The target, a transcriptional repressor from a Parvularculaceae bacterium: MSSESKRVLEAAGVQPTRIRLALAEYLFDGVNKHVTVQQAFDILRGKRLQPSLASLYNTLNEFCRAGLIRKVSLDGGAAWFDTNMAPHYHLYHEDEGRLEDIDTDALKITGRPQLPKGATVRTIDVIIRVASR

The starting binder, a nanobody numbered sequentially along its chain: QVQLQESGGGLVQAGDSLRLSCTTSGSSSLFLLAGWFRQAPGEEREFGASITVVGNTDYADSVKGRFTISRDNAKNTVYLQMNSLKAEDTAVYYCAAGRRSYWPLGGDFDYWGQGTQVTVSS

Structure prediction before any mutation:
Amino acid sequence: MSSESKRVLEAAGVQPTRIRLALAEYLFDGVNKHVTVQQAFDILRGKRLQPSLASLYNTLNEFCRAGLIRKVSLDGGAAWFDTNMAPHYHLYHEDEGRLEDIDTDALKITGRPQLPKGATVRTIDVIIRVASR
Amino acid sequence: QVQLQESGGGLVQAGDSLRLSCTTSGSSSLFLLAGWFRQAPGEEREFGASITVVGNTDYADSVKGRFTISRDNAKNTVYLQMNSLKAEDTAVYYCAAGRRSYWPLGGDFDYWGQGTQVTVSS
């Protein structure tokens, strides 16, 4: 596991410090997950590692820039980090404050806007917000 | 110098399985993104499957459920397990790799192998 985490970080051009290795071991354990900075902090504290929240947030952003995880932006909430880099969409359960992956096959998107000349689509991102009202 | 070498192609009957391998050689040869593409005669090269260094996968609809991409990072090797092969799967299969991973996957593949022929007869 630690040898694999080191390979992952090195492939991404990220120096494999103790904090980054521990975070990678948690994030890339074979189960896709969504994490906030606080959740990552609590996991590292259970491993007897206590970086500041700011340092941890910067580390998670570095993983995003390296292409290992992505940030999911939601209005009015903490930043979410998503380990699933495969194509997918999200269901956000507002009452629970929980993200759920949904397969892109669960939605059919039709119609495309006319793009500026020379532009290509990089991504289509969909977040479906649900609440029990 | 980075080189990608495919192996495992050949002639099989419809319904058979085949496993392709792609080994990357050269320094710093573990890539964030690896994939398999294919090109039938007279057609454009098409995406088949991709996998990130951490195991996230994507598949073209035409192969979903039949093909499985995997990788062994310790060996710098990427595999394509092809089950339930059909005549329309006949193509040259290309391994590809990229140093960047974008969301969604399937972005920039900078390195390509020379391809391996897969032929599926009825």

The site had two main parts. A target helix bearing E4, R7, V8, A11 and A12 met the binder's CDR1 and part of CDR2, while a target loop running from T83 to H88 met CDR2 and CDR3. All structures and binding effects here were computed estimates, which experiments would have to confirm.

The first edit was V54→P in CDR2, where valine touched target V8 and F28. With it introduced, predicted binding held steady. Proline kept F28 and exchanged V8 for target L68, probably an even trade of nonpolar contacts. The starting design remained the template, the best design so far and the basis of the next variant.

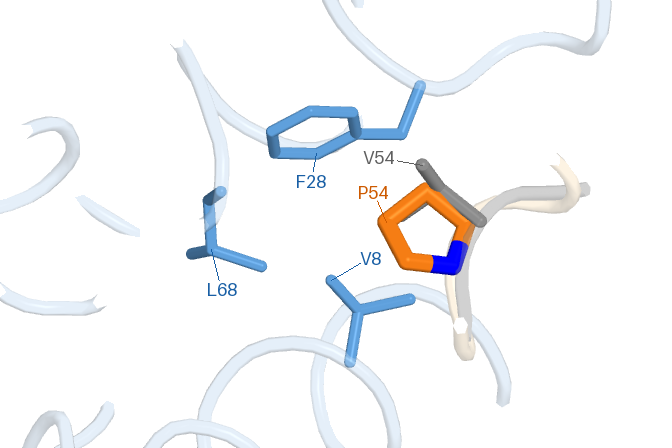
V54→P beside target V8, F28 and L68, with the old side chain gray, the new one orange and target residues blue. The close-ups each come from a single predicted structure, whose polar contacts are dashed; the text counts only contacts that most of the models share.

S101→F replaced a CDR3 serine that only grazed target G67. Of the two designs, the better predicted binder was the template. Phenylalanine reached target M85, but its bulk may have been awkward beside a residue that other binder side chains already covered.

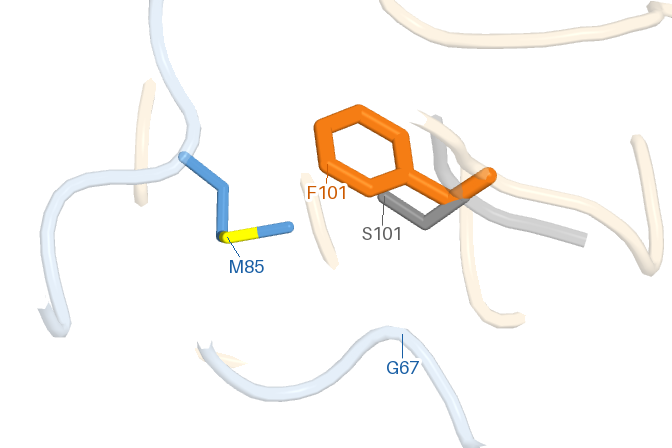
S101→F with target G67 and M85.

N56→L changed a CDR2 asparagine that lay against target N84 and M85 and hydrogen-bonded to target N32 and the M85 backbone. Carrying this edit, the binder formed a far weaker predicted interaction than the template. It could no longer be placed reliably on the target. Leucine is similar in size, but its side chain cannot hydrogen-bond, which suggested that polarity mattered here.

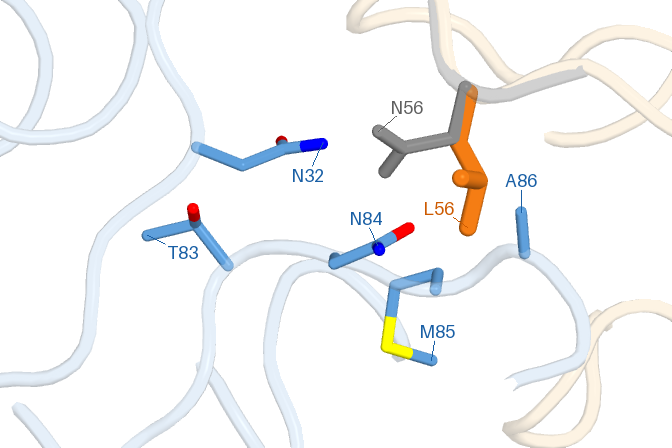
N56→L laid onto the template's pose, with target N32 and T83 to A86.

N56→M put a flexible side chain in place of the same hydrogen-bonding asparagine. The result was far looser predicted binding, again without a dependable pose. Flexibility apparently could not make up for the missing polar group.

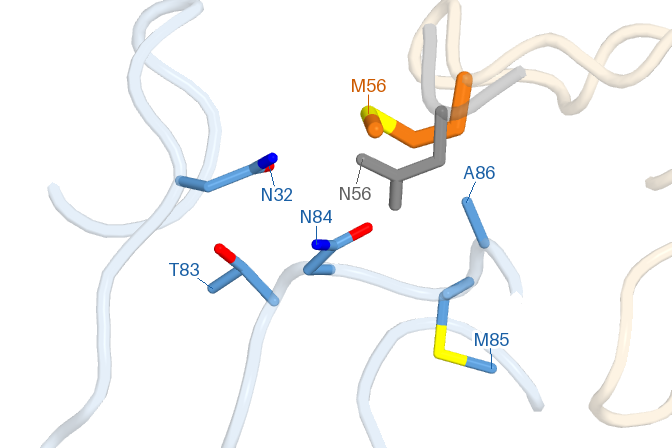
N56→M with target N32 and T83 to A86.

One variant combined L32→I, N56→L and L105→F. Binder L32 touched target A12, N56 made the bonds just described, and binder L105 rested on target M85 and A86. The template was by far the better predicted binder, and the variant's placement was uncertain. N56→L alone had caused such a loss, so the other two edits could not be judged.

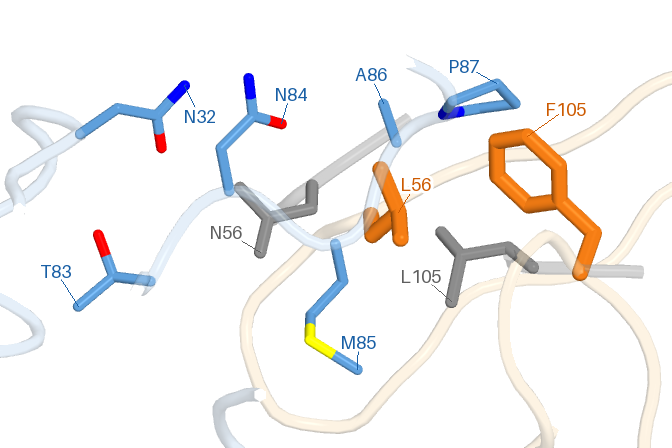
N56→L and L105→F with target N32 and T83 to P87.

L30→F enlarged a CDR1 leucine that sat against target R7 and A11. With phenylalanine, the modelled interaction was weaker than the template's. The ring touched the same residues, so the contacts did not explain the loss.

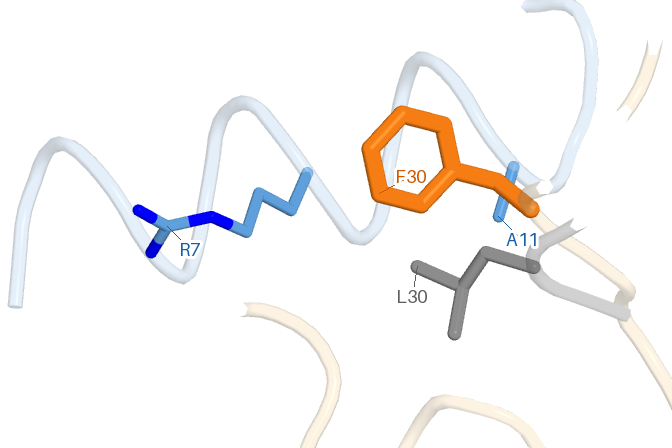
L30→F with target R7 and A11.

V54→T swapped a methyl group for a hydroxyl on the valine touching target V8 and F28. Predicted binding tightened, and this variant became the template. Threonine kept only F28. Elsewhere, the backbones of binder S28 and N73 gained hydrogen bonds to target R7, while binder L30 left target A11. The benefit may have come from a small resettling against the helix.

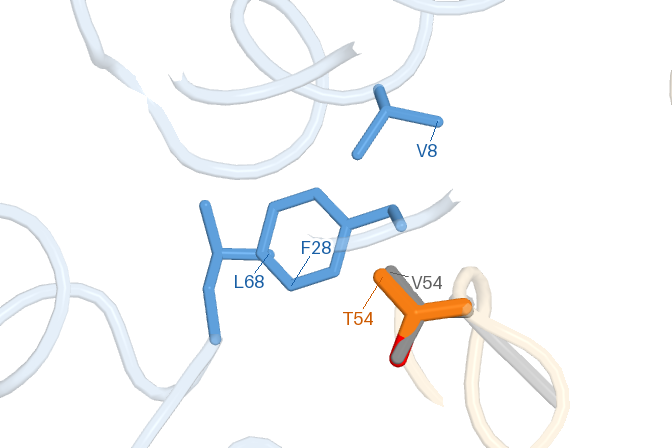
V54→T with target V8, F28 and L68.

W103→Y changed the CDR3 tryptophan that contacted target R70, M85, T123 and D125. Of the two, the better predicted binder was the variant, which became the template. Tyrosine touched target R70, M85, P87 and H88 and hydrogen-bonded to the H88 backbone, although binder S28 lost its bond to R7. A smaller ring tipped with a hydroxyl probably suited this loop's mix of nonpolar surface and exposed backbone.

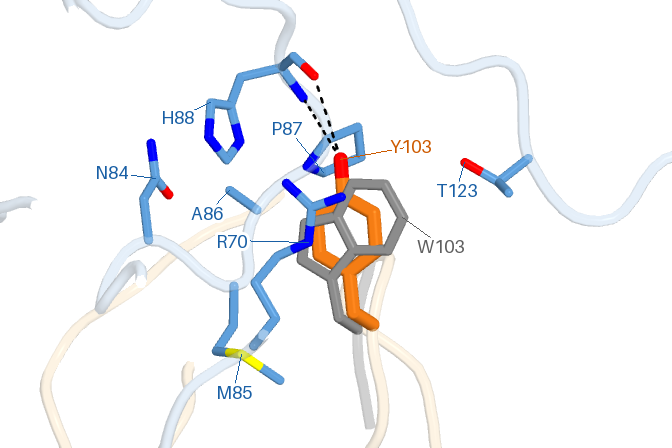
W103→Y with target R70, N84 to H88, and T123.

Y103→K then exchanged that tyrosine, with its ring contacts and bond to target H88, for a flexible, charged chain. Carrying lysine, the binder had a weaker computed interaction than the template. K103 found no lasting partner, and binder L105 lost its backbone hydrogen bond with target M85. New contacts from binder N56 to target A86 and binder S101 to target G67 apparently could not replace the ring.

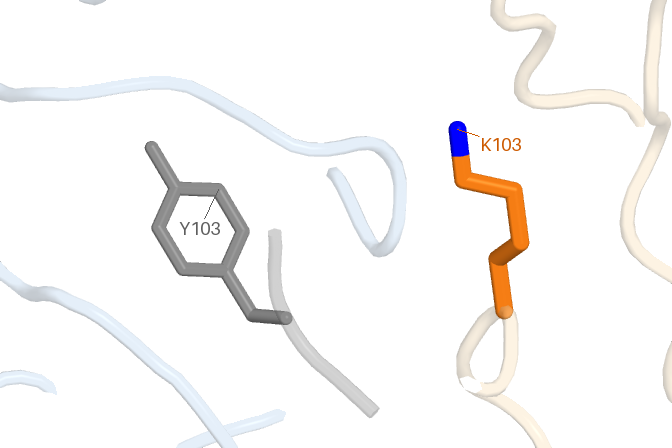
Y103→K, with the template laid onto the variant's pose and no target residue near enough to draw.

N56→S, D58→L and Y102→S came together. Binder N56 bonded to target N32 and the M85 backbone, D58 lay on target P87, and Y102 brushed target M85 and R122. These edits gave tighter predicted binding, and all three entered the template. S56 kept the M85 backbone bond without the N32 bond, L58 lay on P87, and S102 just reached M85. Leucine plausibly suited the nonpolar proline ring better than a charged aspartate, but no edit could be credited alone.

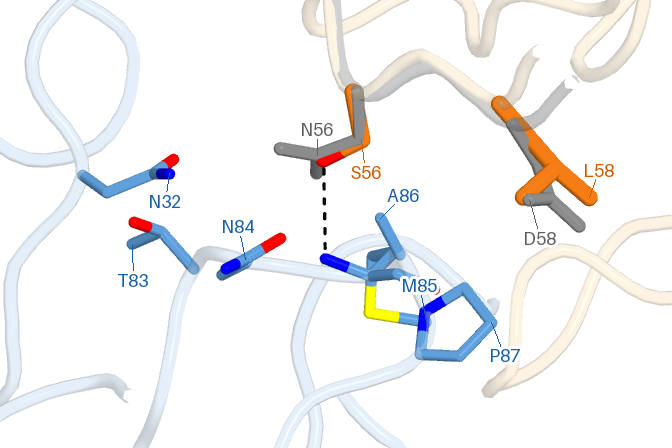
N56→S and D58→L with target N32 and T83 to P87.

S101→T added a methyl group to the serine grazing target G67. Neither design was the better predicted binder, so the template stayed. Threonine made the same faint contact, suggesting room for a small change, though not for phenylalanine.

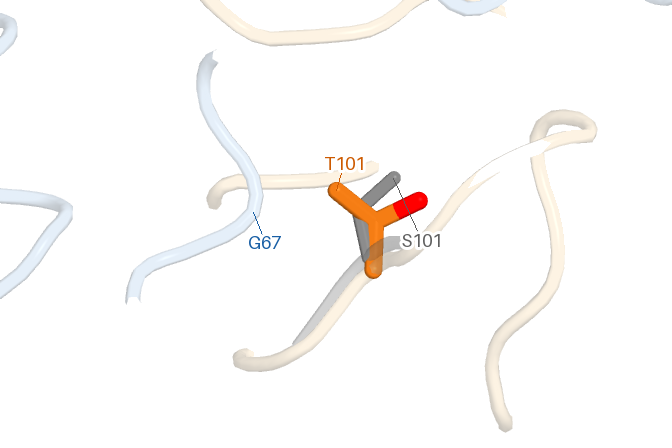
S101→T with target G67.

V53→I lengthened a CDR2 valine resting on target V8. The variant's predicted interaction matched that of the template, which was retained. Isoleucine also rested on V8, and its extra carbon seemingly added nothing useful.

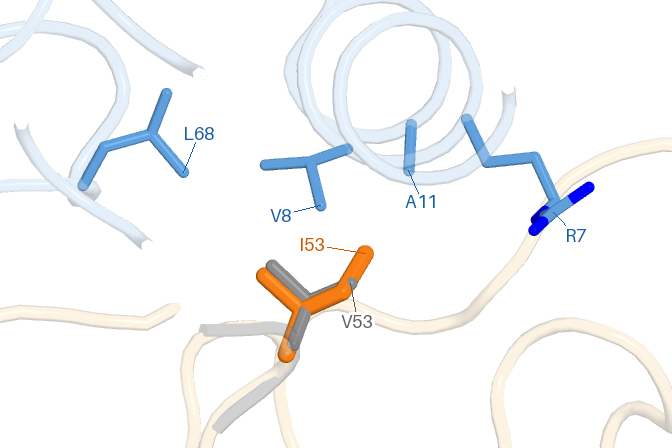
V53→I with target R7, V8, A11 and L68.

V53→I was next combined with Y103→F and G106→E. Binder V53 touched target V8, and G106 had no regular partner. Y103 by now contacted target R70, M85, A86, P87 and T123, bonded to the H88 backbone, and used its own backbone to bond to target R122. With these edits, predicted binding loosened. I53 stayed on V8 and E106 made no lasting contact, while F103 kept only M85, A86 and P87. Binder S101 and S102 gained bonds to target G67 and R122, respectively, but binder P104 left P87 and L105 lost its backbone bond with M85. The missing tyrosine hydroxyl was a likely cause, since V53→I alone was neutral, but the glutamate could not be excluded.

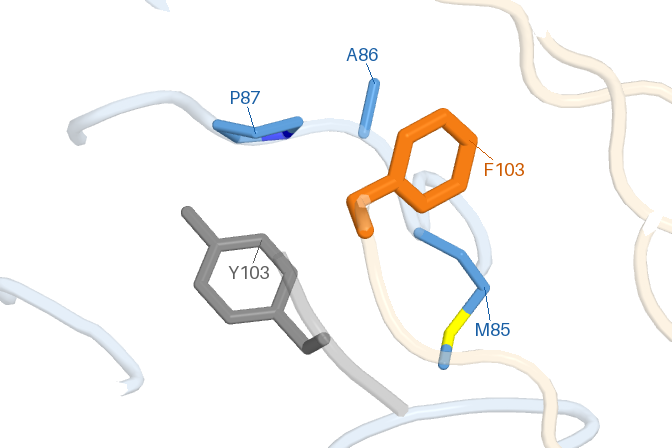
Y103→F with target M85, A86 and P87, the template laid onto the variant's pose.

L58→M altered the CDR2 leucine lying on target P87. Neither design came out ahead in predicted binding, and leucine was kept. Methionine covered the same proline, so either nonpolar chain seemed adequate.

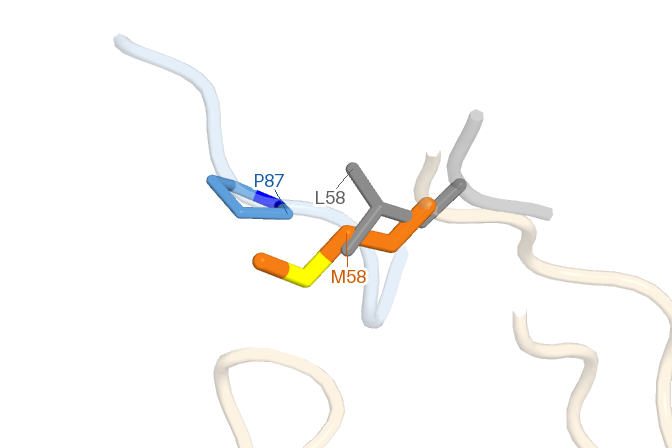
L58→M with target P87.

Y103→S removed the ring that spanned target R70, M85 to P87, and T123. Carrying serine, the binder formed a weaker modelled interaction than the template. S103 only skimmed target R122, and binder L105 again lost its backbone bond with M85. A hydroxyl was apparently insufficient without a ring to fill the space and carry it toward H88.

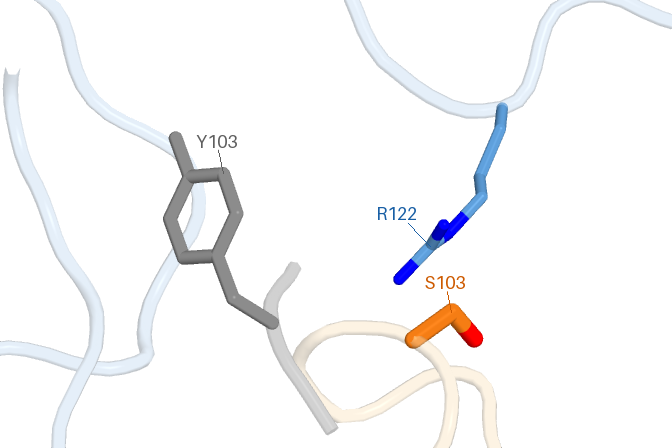
Y103→S with target R122, the template laid onto the variant's pose.

S29→N changed a CDR1 serine that had no persistent target contact. Predicted binding held steady, and the template was unchanged. Asparagine lightly touched target E10 and A11, while binder Y103 lost its backbone bond to target R122. Position 29 probably lay too near the rim to matter much.

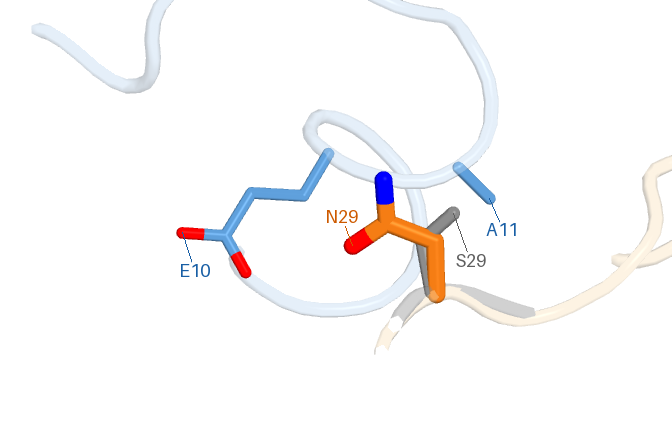
S29→N with target E10 and A11.

The best design overall carried V54→T, N56→S, D58→L, Y102→S and W103→Y. It had a confidently modelled interface and was predicted to bind far better than the starting nanobody.

Its sequence: QVQLQESGGGLVQAGDSLRLSCTTSGSSSLFLLAGWFRQAPGEEREFGASITVTGSTLYADSVKGRFTISRDNAKNTVYLQMNSLKAEDTAVYYCAAGRRSSYPLGGDFDYWGQGTQVTVSS

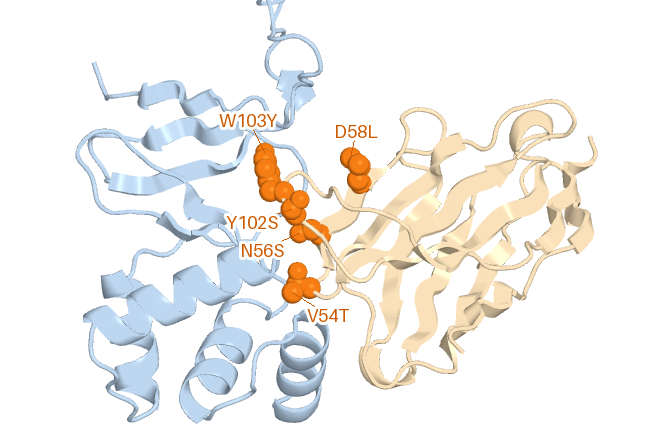
The whole final complex, with the target pale blue, the binder pale orange and side chains that differ from the start as orange spheres.

For this target, the predictions favored a binder that both covered the M85 to H88 loop and hydrogen-bonded to its backbone. Binder position 103 did best with tyrosine, which offered a ring and a hydroxyl together. Position 56 called for a small polar side chain, serine or asparagine, able to bond to the target M85 backbone. Binder P104 and L105 completed this patch, with leucine or methionine at 58 over target P87.

Around the helix, the predictions favored modest side chains on the binder: leucine at 30, valine or isoleucine at 53, and threonine at 54 beside target F28. Two framework contacts persisted untested, a salt bridge from binder K64 to target D105 and a hydrogen bond from binder N73 to target E4. The choices to avoid were, above all, leucine or methionine at 56, followed by loss of the ring at 103 and phenylalanine at 30 or 101.